# Shaping a minibinder against a DUF910 family protein

The target, a DUF910 family protein from Thermoactinomycetaceae: MESSIRTMTDVRALLKRFGTIIYTGDELGDLDLMEEELAELHRWGIIETAEYIAACMVIRRRRMELDN

The starting minibinder, 92 residues long: DGNMEVELEPKPNATLDVIIKSKDPALVRRLVLRILDRVLEFAEANPGLGAIAKAFPDEDGNMVVRIVAFTDKDQELFKEQVEEAVEEFKAQ

Predicted complex (target, then binder):
Amino acid sequence: MESSIRTMTDVRALLKRFGTIIYTGDELGDLDLMEEELAELHRWGIIETAEYIAACMVIRRRRMELDN
Amino acid sequence: DGNMEVELEPKPNATLDVIIKSKDPALVRRLVLRILDRVLEFAEANPGLGAIAKAFPDEDGNMVVRIVAFTDKDQELFKEQVEEAVEEFKAQ
């Protein structure tokens, strides 16, 4: 339905909706943990593939921004 | 709240378990989201603080929000925040 995951705020909202907060002050580390949790949610069928792919693309973009 | 009991259980390694005992699943979900919001808001507002929180059912069917902070002192700060959020939730 709502598959418009476009920002890190949207990614955090998705994780919170399924009961997870990750905010440790190490943003690159947080992104790794977020991807791991999203993969778990997807593996168990809790989030749809479209949501998973969209969230991962946002995380990838943010990681690239931080590496520069 | 006559049908909801909340227990805050400090644990080793900067961990806090918030145990929510209720037969009303919608009420439980609303409180879980309120607690998670408070944890995020507090971590965002206080540079140097951080947490990972996860909500999950325990073996007895209660809902647990497990919050892991950096230090035991930080866990105490998150505990105070969660206590306040629970009190506010119950007052409404």

The site centred on a short target strand, T20 to Y23, flanked by loop residues G19 and T24 and by helices carrying K16, R17, F18 and E37. Binder strand 3 paired with this segment, its A51, A53 and A55 making backbone hydrogen bonds to target Y23, I21 and G19, respectively. Binder helix 1 lay alongside, reaching from target R17 across K16 and I21 to Y23.

All structures and binding effects here were computed, not measured. Each mutant was built on and compared with the reference, meaning the best design up to that point.

## 1. A43->W

Changing A43->W in binder helix 1 made predicted affinity far lower. Alanine had rested against target Y23, whereas the tryptophan mutant could not be placed reliably on the target. The large indole probably did not fit beside the tyrosine ring, and the starting design remained the reference.

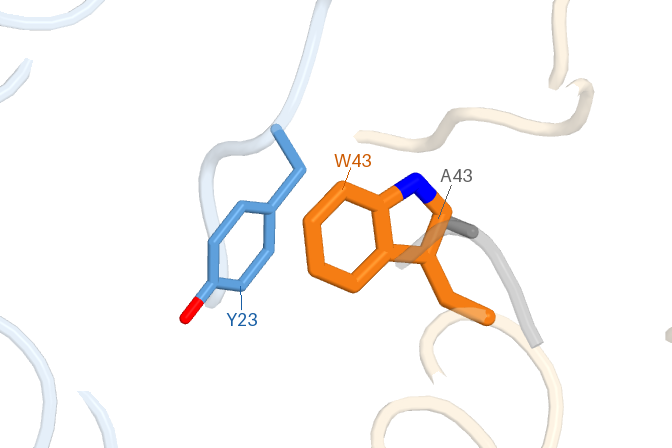
A43->W beside target Y23, with the old side chain gray, the new one orange and the target's residues blue. Throughout, dashed lines are the polar contacts of just the one model drawn; the text follows the consensus of the predictions, so the two can differ.

## 2. F70->K

With F70->K in a binder loop, computed binding went up. Phenylalanine had leaned on target T24, and lysine instead donated a hydrogen bond to that residue's backbone. A flexible polar side chain may have suited this target loop better than an aromatic ring. The mutant became the reference.

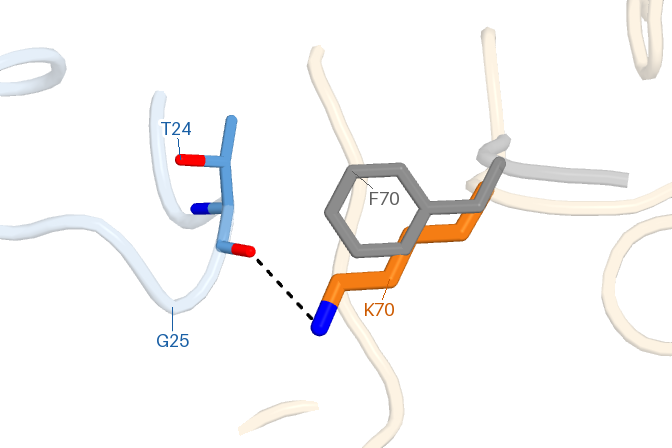
F70->K with target T24 and G25.

## 3. G50->A

The loop change G50->A underperformed in silico and was dropped. Glycine had only grazed target Y23 and T24. Alanine made closer contact with T24, but binder K70 lost its hydrogen bond there. The added methyl may have disturbed the local geometry more than its packing repaid.

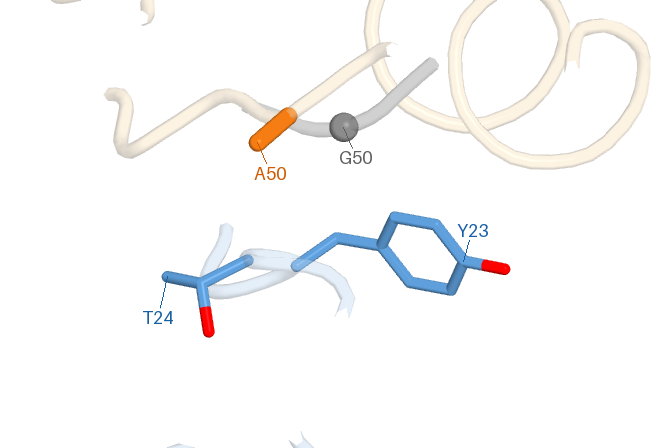
G50->A with target Y23 and T24.

## 4. R34->E

Predicted affinity was higher after R34->E, a charge reversal in helix 1 that was carried forward. Neither side chain touched the target consistently, so the contacts did not explain the gain. An effect on overall charge or helix stability was possible.

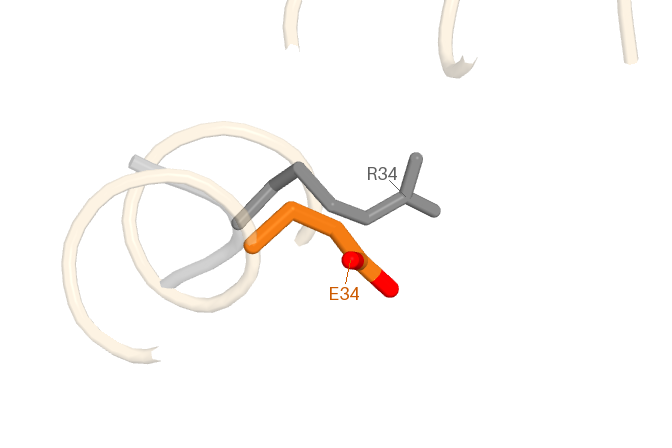
R34->E, with no target residue near enough to be drawn.

## 5. R29->Y, D37->Q and A53->V

Combining R29->Y and D37->Q in helix 1 with A53->V in strand 3 sent computed binding sharply down. Tyrosine kept the hydrogen bond to the backbone of target R17, and valine kept both strand pairing and packing with target I21. Glutamine still touched target K16 but, being neutral, could not maintain the salt bridge. That loss was a plausible cause, though no change was tested alone. None was kept.

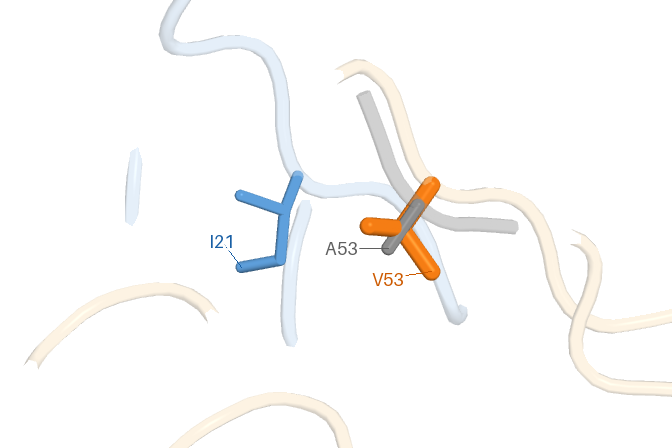
A53->V with target I21.

## 6. R29->Q, L36->Y and K54->L

The mutant carrying R29->Q, L36->Y and K54->L had far lower predicted affinity and was discarded. In the reference, binder R29 bonded to the backbone of target R17, L36 nestled among target K16, G19 and I21, and K54 formed a salt bridge with target E37. No dependable complex emerged for the mutant, perhaps because three attachment points were altered at once.

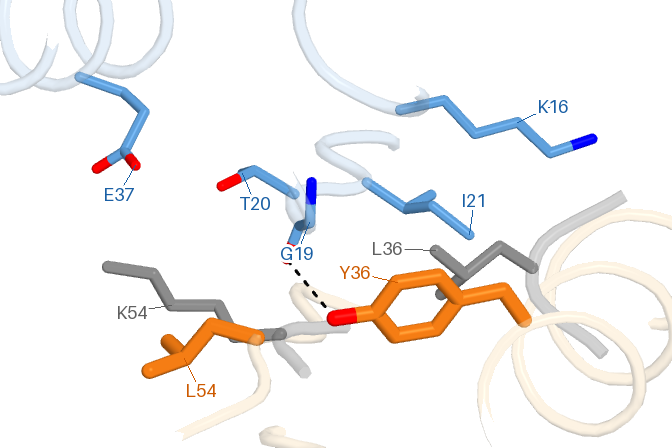
L36->Y and K54->L with target K16, G19, I21 and E37.

## 7. L36->F and I52->V

Together, L36->F in helix 1 and I52->V in strand 3 underperformed badly in silico, leaving the reference unchanged. Phenylalanine held on to target G19 and I21 but lost K16, while position 52 shifted from target T24 to I22. Binder D37 stopped packing against K16, and binder L40 and A53 against I21. These wider losses suggested that the ring had wedged the surfaces apart, though valine may have contributed.

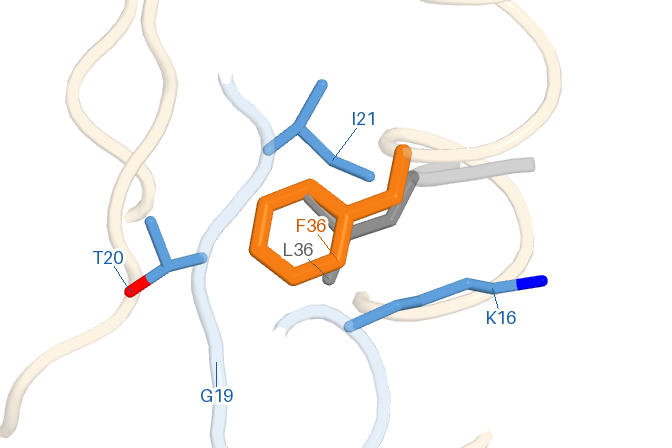
L36->F with target K16, G19, T20 and I21.

## 8. V39->E, A43->V and K54->Y

Computed binding fell steeply with V39->E, A43->V and K54->Y, and the mutant was set aside. Previously, binder V39 had brushed target I21, A43 had met Y23, and K54 had paired with target E37. The new complex was too uncertain to interpret. A charge beside nonpolar I21, a beta-branched residue in the helix and removal of the salt bridge were all possible costs.

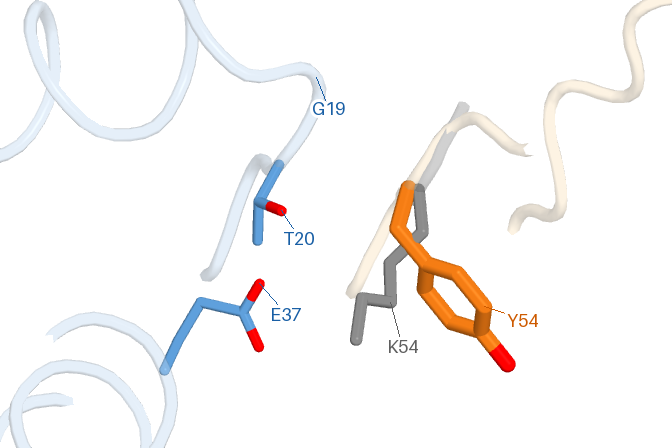
K54->Y with target G19, T20 and E37.

## 9. A43->I

A43->I lowered predicted affinity and was not retained. Isoleucine lay against target Y23 as alanine had, and binder L33 gained contact with target R17, so the contacts offered no clear reason. Isoleucine branches at its beta carbon, close to the backbone, which may have been awkward within helix 1.

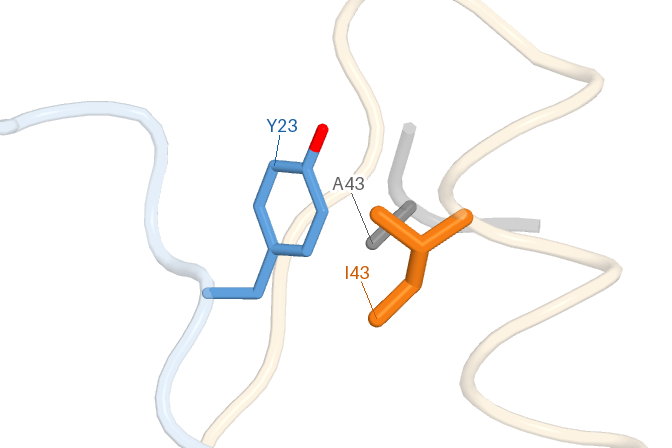
A43->I with target Y23.

## 10. L36->F

On its own, L36->F drove computed binding far down, so leucine stayed. The ring still reached target K16, G19 and I21, but other helix residues suffered. Binder R29 lost its hydrogen bond to target R17, D37 its packing against K16, and L40 its contact with I21. Extra bulk here apparently kept the helix from seating properly, with no change at position 52 needed for the damage.

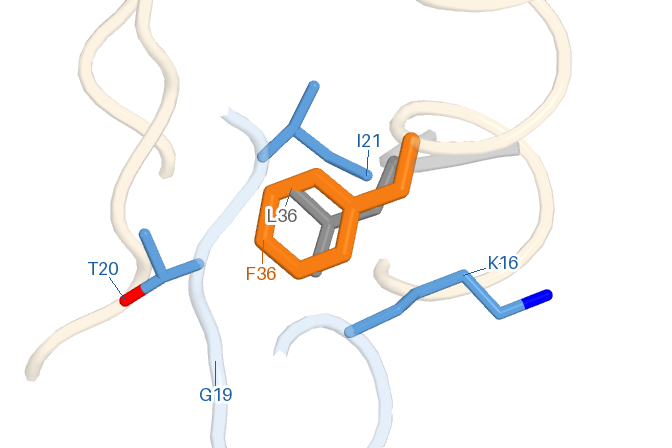
L36->F among target K16, G19, T20 and I21.

## 11. A43->L

The A43->L mutant outperformed in silico and became the reference. Leucine retained the contact with target Y23, and binder L33 gained one with target R17, just as in the isoleucine mutant. The difference therefore probably lay in shape. Leucine branches farther from the backbone, suits a helix better than isoleucine, and offers a tyrosine ring nonpolar surface without the bulk of tryptophan.

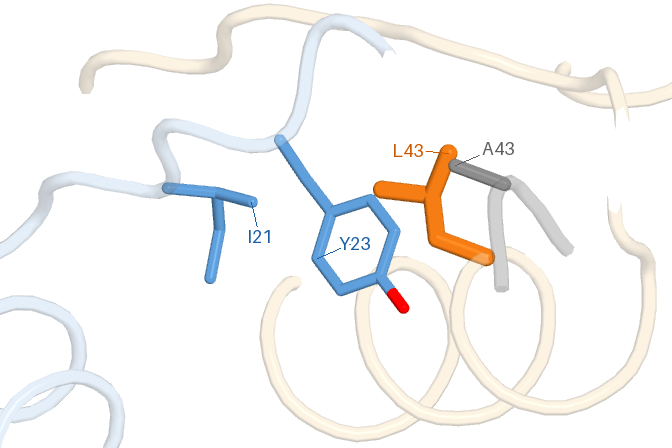
A43->L with target I21 and Y23.

## 12. G50->A

On the updated reference, G50->A again gave lower predicted affinity, and glycine was retained. A glancing approach to target Y23 and T24 once more became packing against T24. This time no contact was lost elsewhere, so the earlier loss of binder K70's hydrogen bond could not explain both results. The loop may have benefited from glycine's backbone freedom in these sequences.

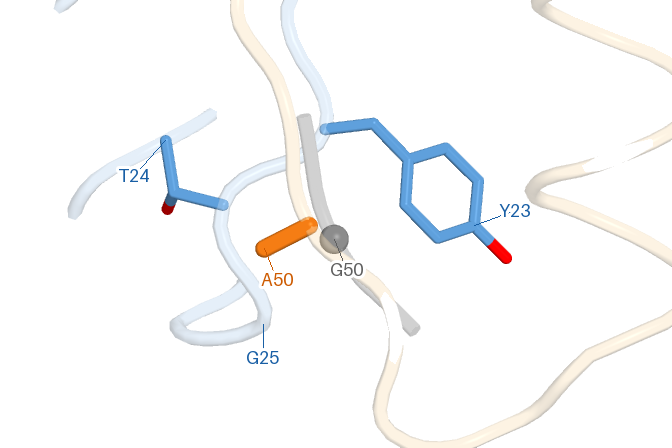
G50->A with target Y23, T24 and G25.

## 13. L36->V

Shortening a helix 1 side chain by L36->V made predicted affinity much lower, and the change was rejected. Valine touched target G19 and I21 but no longer K16, and a new contact between binder I52 and target I22 did not compensate. Since a larger and a smaller residue had both fared poorly, this spot seemed to need leucine's particular size and shape.

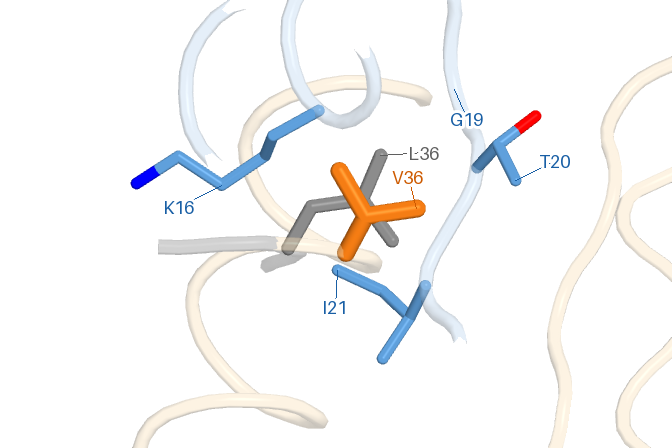
L36->V with target K16, G19, T20 and I21.

## 14. L33->M, A51->G and A53->I

Computed binding went down when L33->M in binder helix 1 accompanied A51->G and A53->I in strand 3. Methionine contacted target K16 where leucine had contacted R17. Binder L40 also gained packing against K16, while D37 lost it. Both strand positions kept their backbone bonds, to target Y23 and I21, and position 53 still packed against I21. Glycine may have loosened the strand, but the effects could not be separated. The reference stood.

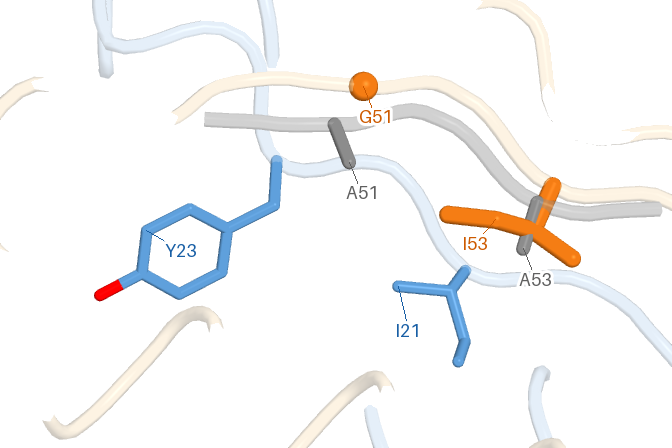
A51->G and A53->I with target I21 and Y23.

## 15. A51->N and I52->L

The strand 3 pair A51->N and I52->L greatly underperformed in silico and was dropped. Asparagine preserved the backbone bond to target Y23, and leucine touched target I22 as well as T24, but binder E44 came away from Y23. These modest shifts hardly explained so large a fall. Both new residues generally favor strands less than the ones they replaced, which may have mattered.

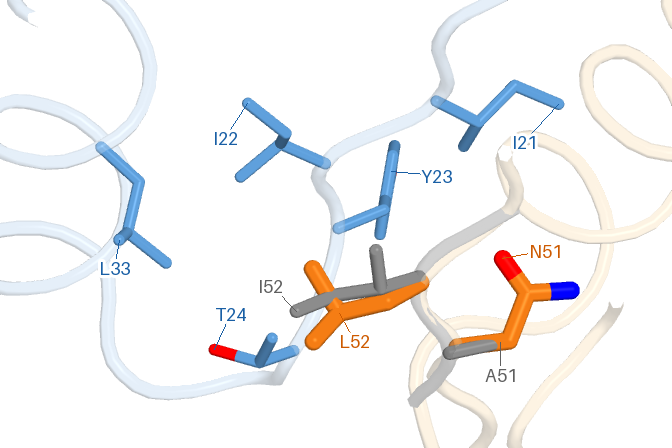
A51->N and I52->L with target I21, I22, Y23, T24 and L33.

## 16. R29->W, L40->D and E44->L

Three helix 1 changes, R29->W, L40->D and E44->L, raised predicted affinity and together formed the next reference. Arginine had by then only skimmed target R17, whereas tryptophan lay against target F18 and G19. Position 40 traded packing against target R12, I21 and Y23 for contact and a salt bridge with K16. Binder D37 kept its own salt bridge to that lysine but lost its packing there. L44 touched target Y23 more lightly than glutamate had. The second acid and the broad aromatic contact were both plausible benefits, but neither was isolated.

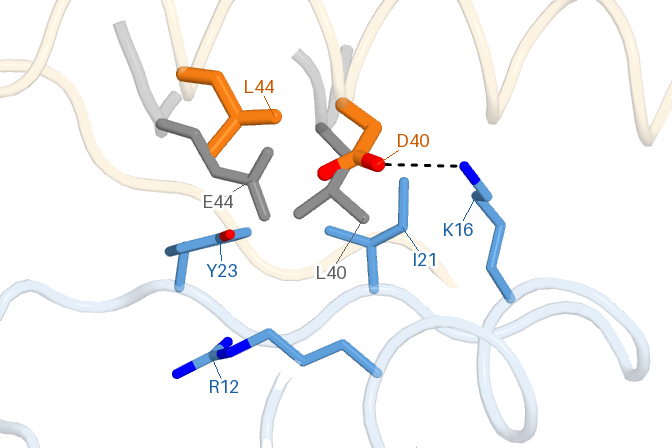
L40->D and E44->L with target R12, K16, I21 and Y23.

## 17. L36->F, D37->E and D40->L

With L36->F, D37->E and D40->L in helix 1, computed binding dropped a long way, and none was adopted. Phenylalanine kept the same target partners as leucine, but both salt bridges to target K16 vanished. The longer glutamate scarcely met the lysine, and L40 turned to target I21. Losing these charge pairs probably hurt, although L36->F alone had already been very costly.

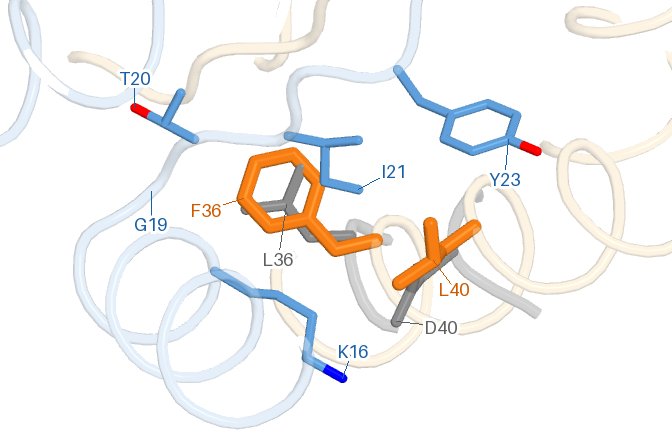
L36->F and D40->L with target K16, G19, I21 and Y23.

## 18. L44->Q and G50->A

Pairing L44->Q in helix 1 with G50->A in the loop gave higher predicted affinity, and both were kept. Glutamine, like leucine, only grazed target Y23, while alanine added packing against T24. Binder D40 and A53 gained contact with target I21, as V39 lost it and I52 left target I22. Because G50->A alone had twice underperformed, the gain may have come from a polar residue at the lightly engaged position 44, or from the altered helix accommodating alanine better.

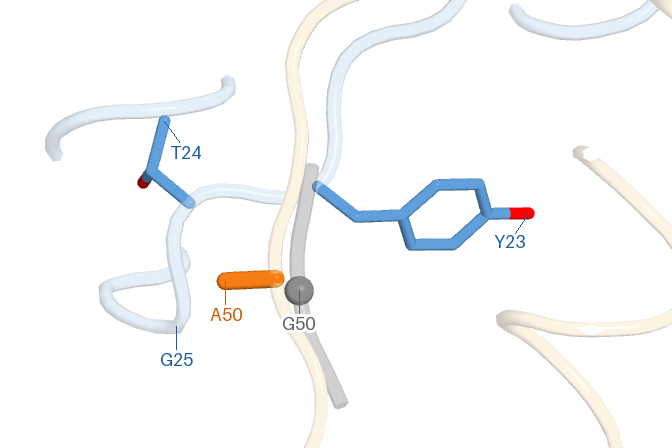
G50->A near target Y23, T24 and G25.

## The resulting design

Mutant 18 was the best overall, with far higher predicted affinity than the start. It differed from the starting binder by R29->W, R34->E, L40->D, A43->L, E44->Q, G50->A and F70->K, and its interface was modelled with confidence.

Final sequence: DGNMEVELEPKPNATLDVIIKSKDPALVWRLVLEILDRVDEFLQANPGLAAIAKAFPDEDGNMVVRIVAKTDKDQELFKEQVEEAVEEFKAQ

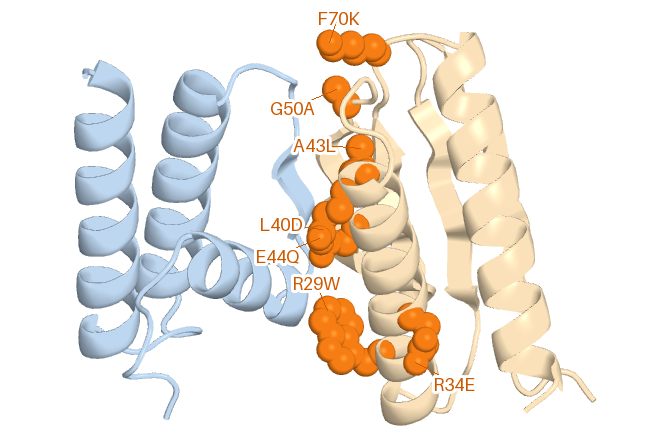
The final complex, with the target pale blue, the binder pale orange and side chains that differ from the start as orange spheres.

## What this target wanted from a binder

The predictions favored a binder strand paired through positions 51, 53 and 55 with the backbone of target Y23, I21 and G19. The best design had alanine at all three, with I52 against target T24 and a positive K54 opposite target E37.

On the binder helix, they favored leucine at 36, fitted among target K16, G19 and I21, and leucine at 43 against Y23. Short acidic side chains at 37 and 40 shared target K16, while W29 covered F18 and binder L33 met R17, though the evidence for these four came only from combined changes. Glutamate at 34 and lysine at 70 each raised computed binding, yet neither held a steady contact in the final complex.

The clearest things to avoid were phenylalanine or valine at 36, and tryptophan or isoleucine at 43. Every mutant that removed a salt bridge to target K16 or E37 also had far lower predicted affinity, always alongside other changes. Alanine at 50 was unfavorable as a lone change and was carried forward only with Q44 on the remodelled helix.